The surface that the binder covered had two parts: a hydrophobic helix near the target's N terminus, and a mixed patch where exposed leucine, tyrosine and isoleucine side chains lay among arginines and acidic residues. The target was a DUF4136 domain-containing protein from Neolewinella, and the binder was a 78-residue minibinder with two helices joined by a loop.

Target sequence: MLKYLPLLLIFTLFSACEGNTAARKAARGENFVSDPDHLYFKNIRARHYAGEEVAQRATIFRHDALFISDANLRPVLIDNWLQDRAIIRFELAKTDSEWQLQSVVEGEGSDVELSVPPTNEELNVLRELLLGKGDLLLVLPGDTLSAFPEASGRQAAREVLNDYLRMVGFEG

Starting binder sequence: SEEEEEELEFLIEFLRILLKIHKILEKYIEKFAKELEEKEEEDEEAEEILYRAFQFWYRLDIVIKILTIIIKIEIENQ

All structures and mutation effects came from computational assessment of the interface, and none was measured experimentally. Each variant was made from the best binder so far, called the working design, and compared with it.

## Variant 1: Phe54Ala

Phe54, in the binder's second helix, lay against target Leu39, Tyr40 and Ile44. With alanine in its place, the design ranked far worse and was dropped. No reliable binding pose was predicted, probably because a methyl group could not fill the space left by the ring.

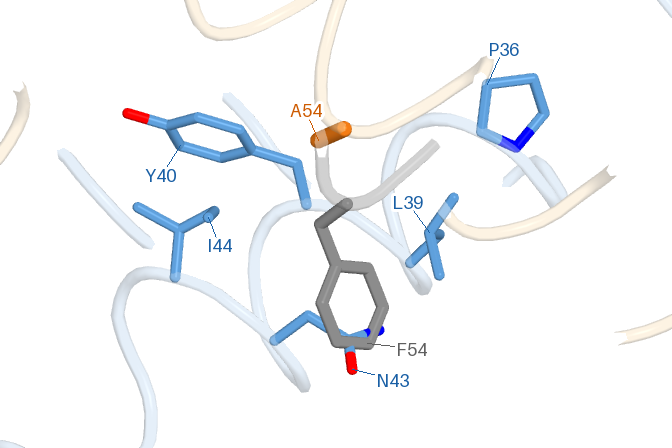
Phe54Ala near target Leu39, Tyr40 and Ile44, with the old side chain in gray, the new one in orange and target residues in blue. In every panel, a dashed line is a polar contact in that particular model; the text counts only contacts that most of the models share.

## Variant 2: Ala33Gly

Ala33, in the first helix, only grazed target Ile44 and Arg47. Changing it to glycine was predicted to be severely damaging, so alanine stayed. The complex could no longer be modelled with confidence. Such light contacts hardly explain this, but glycine may have destabilized the helix.

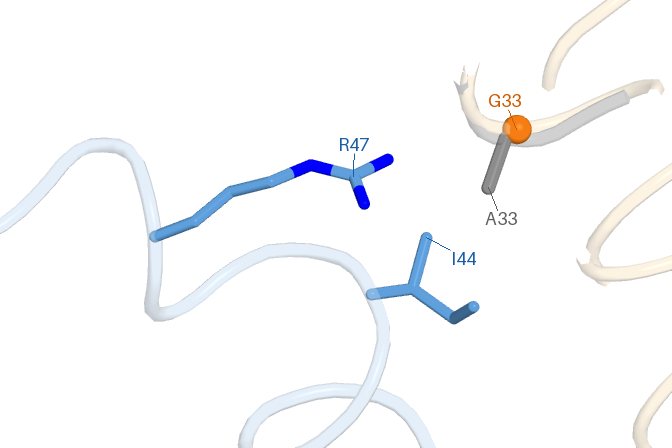
Ala33Gly beside target Ile44 and Arg47.

## Variant 3: Arg59Phe

Arg59, in the second helix, hydrogen-bonded to the backbone of target Leu13 and touched target Ala16. Predicted affinity was far lower with phenylalanine, and the mutation was rejected. No convincing pose emerged. A phenyl ring cannot donate that hydrogen bond, which may have helped position the target's hydrophobic helix.

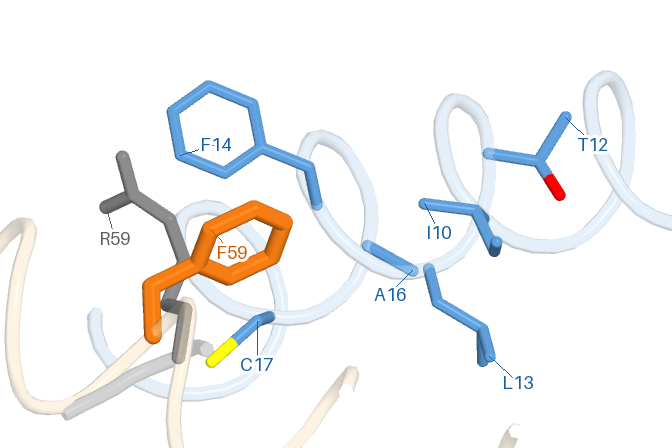
Arg59Phe with target Leu13, Ala16 and their neighbors.

## Variant 4: Glu37Asp and Ile70Val

Glu37, in the first helix, rested on target Arg47 and formed a salt bridge with it, while Ile70, in the second, touched target Leu5. Shortening both was computed to be favorable, and this became the working design.

Binder Asp37 kept the salt bridge and also met target His48, forming a hydrogen bond. Val70 still touched target Leu5, while binder Arg59 lost contact with target Ala16. The shorter acid may have fitted the arginine and histidine better, but neither mutation was tested alone.

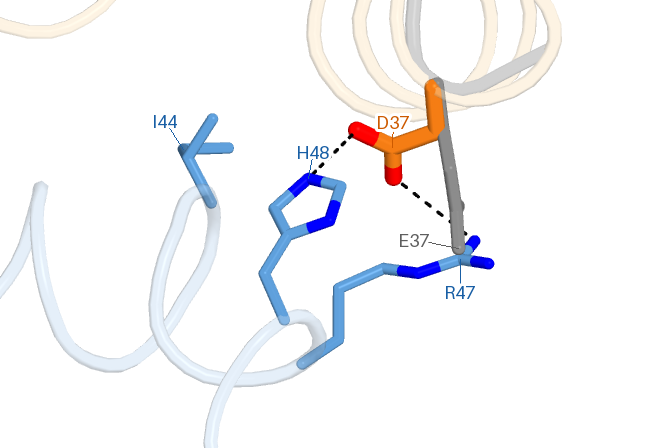
Glu37Asp with target Ile44, Arg47 and His48.

## Variant 5: Phe56Tyr

Phe56, in the second helix, sat against target Leu13 and Phe14. Tyrosine left the ranking essentially unchanged and was not adopted. It only brushed target Leu13, while binder Arg59 gained contact with target Cys17. Close packing at position 56 therefore seemed dispensable, or its loss was offset.

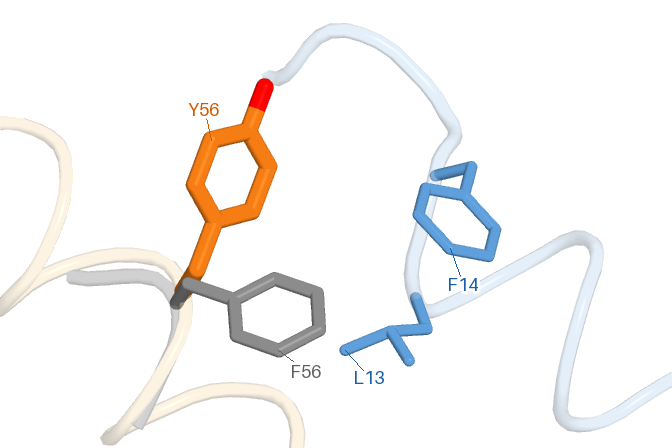
Phe56Tyr beside target Leu13 and Phe14.

## Variant 6: Asp37Glu and Glu44Asn

Binder Asp37 engaged target Arg47 and His48, and Glu44, early in the second helix, formed a salt bridge with target Arg158. The double mutation ranked worse, so the working design stood.

Glu37 held target Arg47 but lost His48, and Asn44 found no lasting partner. A new salt bridge from binder Glu47 to target Arg45 apparently did not compensate. Either loss could have mattered, and their effects could not be separated.

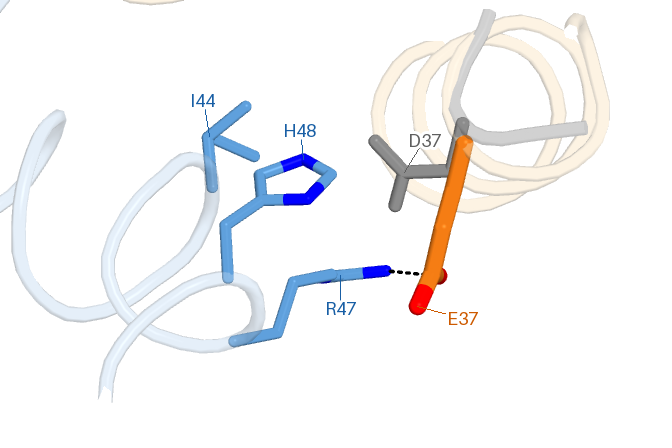
Asp37Glu with target Ile44, Arg47 and His48.

## Variant 7: Glu42Tyr

Glu42, in the binder's loop, paired with target Arg158 but also lay close to the negative charge of target Glu159. Tyrosine was predicted to be advantageous and was carried forward.

The ring settled against target Gln155 and Glu159, and salt bridges appeared from binder Glu47 to target Arg45 and from binder Glu48 to target Arg166. Removing the repulsion and adding packing surface probably outweighed the lost ion pair.

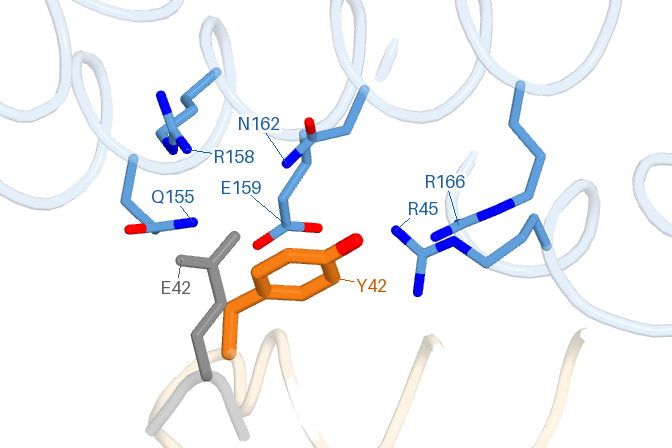
Glu42Tyr among target Arg45, Gln155, Arg158 and Glu159.

## Variant 8: Leu60Tyr

Leu60, in the second helix, contacted target Leu13. Predicted affinity was about the same with tyrosine, and leucine was retained. Tyr60 covered the same residue, while binder Arg59 gained packing against target Leu13 and a hydrogen bond to the backbone of target Ser15. The site appeared to accept a larger side chain without rewarding it.

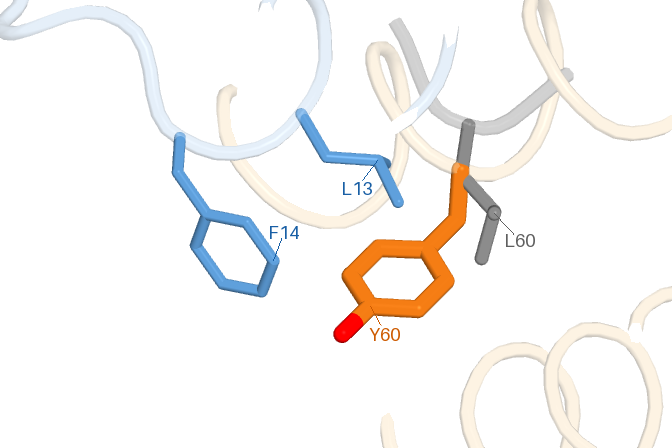
Leu60Tyr next to target Leu13 and Phe14.

## Variant 9: Phe54His

Binder Phe54 still covered target Leu39, Tyr40 and Ile44. Replacing it with histidine gave higher predicted affinity and a new working design.

His54 stayed against target Leu39 and Tyr40, gave up Ile44 and hydrogen-bonded to target Asn43. Elsewhere, binder Tyr42 reached target Arg45, binder Glu47 hydrogen-bonded to target Tyr40, and binder Gln55 touched target Pro36. Taken with the alanine result, this suggested that the site needed the bulk of a ring and benefited when that ring could also make a polar contact.

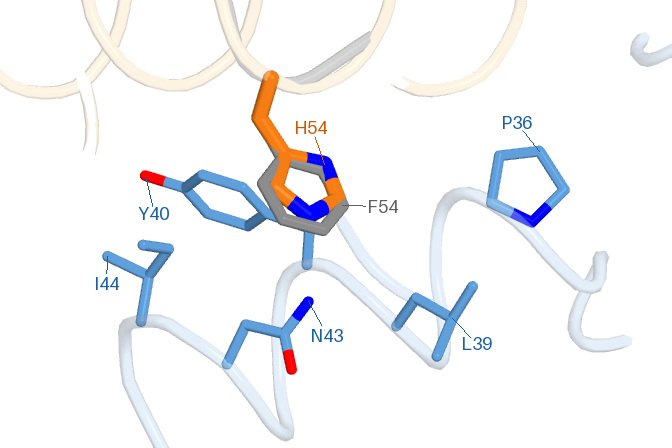
Phe54His with target Leu39, Tyr40, Asn43 and Ile44.

## Variant 10: Tyr51Met

Tyr51, in the second helix, hydrogen-bonded to the target's Asp37 and leaned on target Tyr40 and Arg166. Methionine was computed to be unfavorable and was discarded.

Met51 kept only target Tyr40. The salt bridge from binder Glu48 to target Arg166 disappeared, as did the recently gained packing by binder Tyr42 and Gln55, although new hydrogen bonds formed in and near the loop. Tyrosine's rigid ring and hydroxyl probably organized this region in a way that a flexible, nonpolar chain could not.

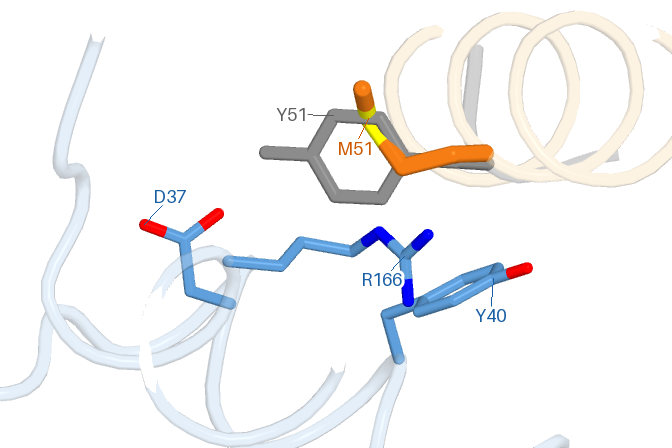
Tyr51Met with target Asp37, Tyr40 and Arg166.

## Variant 11: Glu47Asp

Glu47, in the second helix, made a hydrogen bond to target Tyr40 and a salt bridge with target Arg45. Aspartate was predicted to be tolerated, with no gain, and was not kept. It still bonded to target Tyr40 but moved its salt bridge to target Arg166 and approached the like charge of target Asp163. These changes may have roughly cancelled.

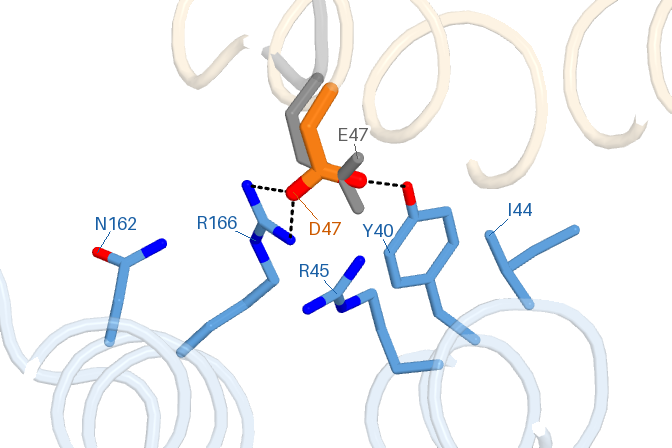
Glu47Asp near target Tyr40, Arg45 and Arg166.

## Variant 12: Glu47Trp

The same glutamate, with its polar links to target Tyr40 and Arg45, was changed to tryptophan. This variant ranked level with the working design, so Glu47 remained. The indole lay on target Ile44 and Arg45, binder Tyr42 lost contact with that arginine, and binder Glu40 gained a backbone hydrogen bond with target Gln155. Packing apparently could substitute for charge pairing here.

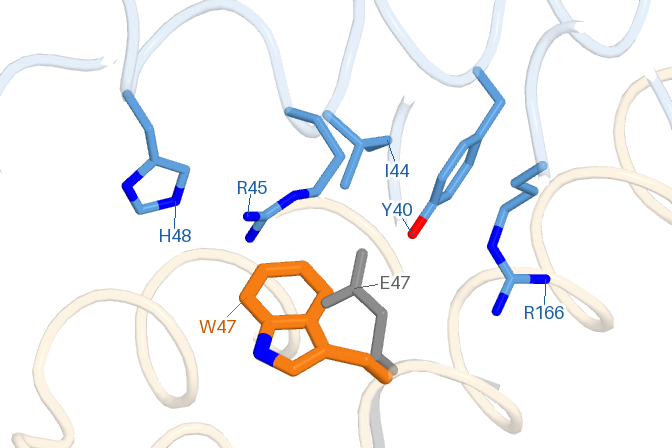
Glu47Trp near target Tyr40, Ile44 and Arg45.

## Variant 13: Phe32Lys

Phe32, in the first helix, had no persistent contact with the target. The change to lysine was computed to be neutral and was left behind. Lysine made no steady contact either, consistent with a position outside the interface.

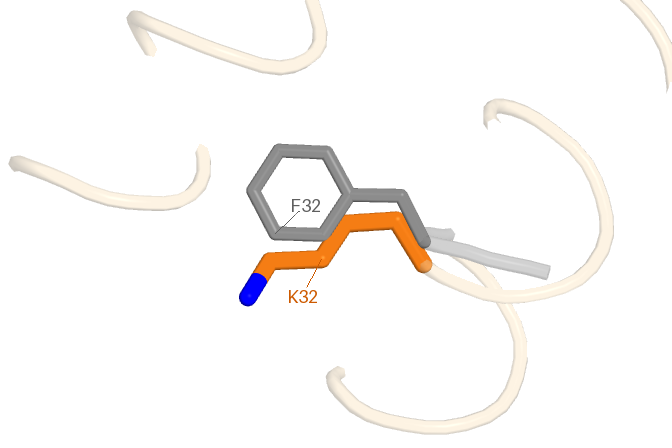
Phe32Lys, with no target residue close enough to draw.

## Variant 14: Glu9Lys

Glu9, also in the first helix, lacked a stable partner on the target. Reversing its charge made little difference to predicted affinity, and glutamate was retained. Lys9 likewise stayed unengaged, probably too far from the target for its charge to matter.

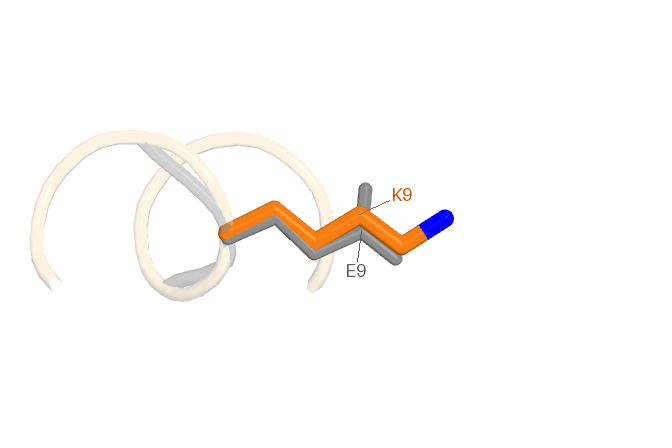
Glu9Lys, with the old binder laid onto the new pose and no target residue near enough to show.

## Variant 15: Leu50Gly and Trp57Asn

In the second helix, Leu50 touched target Ile44, whereas Trp57 had no regular target contact. Together the mutations were predicted to be tolerated without improvement, and the working design was unchanged.

Gly50 only skimmed target Tyr40, and Asn57 remained free. Binder Glu30 gained a salt bridge with target Arg47, while binder Tyr42 exchanged its packing on target Arg45 for a backbone hydrogen bond with target Gln155. These adjustments may have made up for the missing leucine.

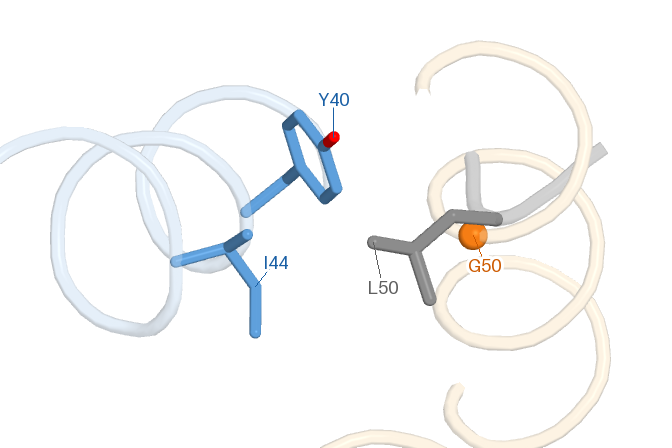
Leu50Gly beside target Tyr40 and Ile44.

## The resulting design and the target's preferences

The best design overall was variant 9, which carried Glu37Asp, Glu42Tyr, Phe54His and Ile70Val. It ranked far better than the starting binder, and its interface was predicted with confidence.

Final binder sequence: SEEEEEELEFLIEFLRILLKIHKILEKYIEKFAKELDEKEEYDEEAEEILYRAHQFWYRLDIVIKILTIVIKIEIENQ

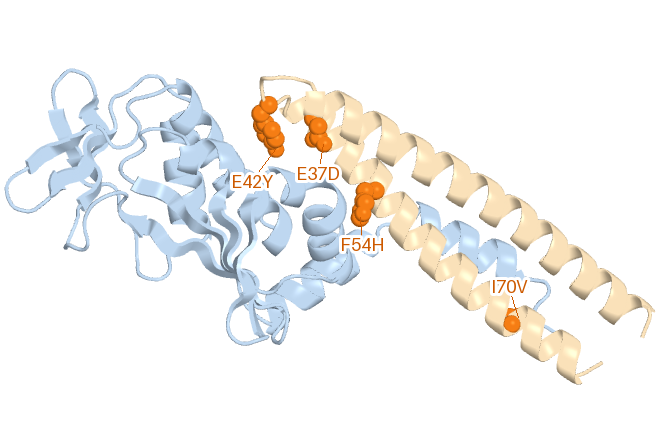
The whole final complex, with the target in pale blue, the binder in pale orange and side chains that differ from the start as orange spheres.

On the mixed patch, the predictions favored rings with polar groups: histidine at binder position 54 to cover target Leu39 and Tyr40 and bond to Asn43, and tyrosine at 51 to span target Asp37, Tyr40 and Arg166. At loop position 42, tyrosine was preferred to an acid beside target Glu159. Aspartate at binder position 37, facing target Arg47 and His48, and glutamate at 44, facing target Arg158, were supported only by paired mutations.

Along the target's hydrophobic helix, the predictions favored keeping binder Arg59 as a hydrogen-bond donor to the backbone of target Leu13. Binder Phe10, Leu11, Phe14, Val63 and Leu67 supplied nonpolar cover there but were never varied. Binder positions 47, 56 and 60 accepted the alternatives tried, as did 9, 32 and the pair 50 and 57. The changes to avoid, by these predictions, were shrinking position 54 to alanine, putting glycine at 33, and trading the hydrogen-bonding side chains at 51 or 59 for nonpolar ones.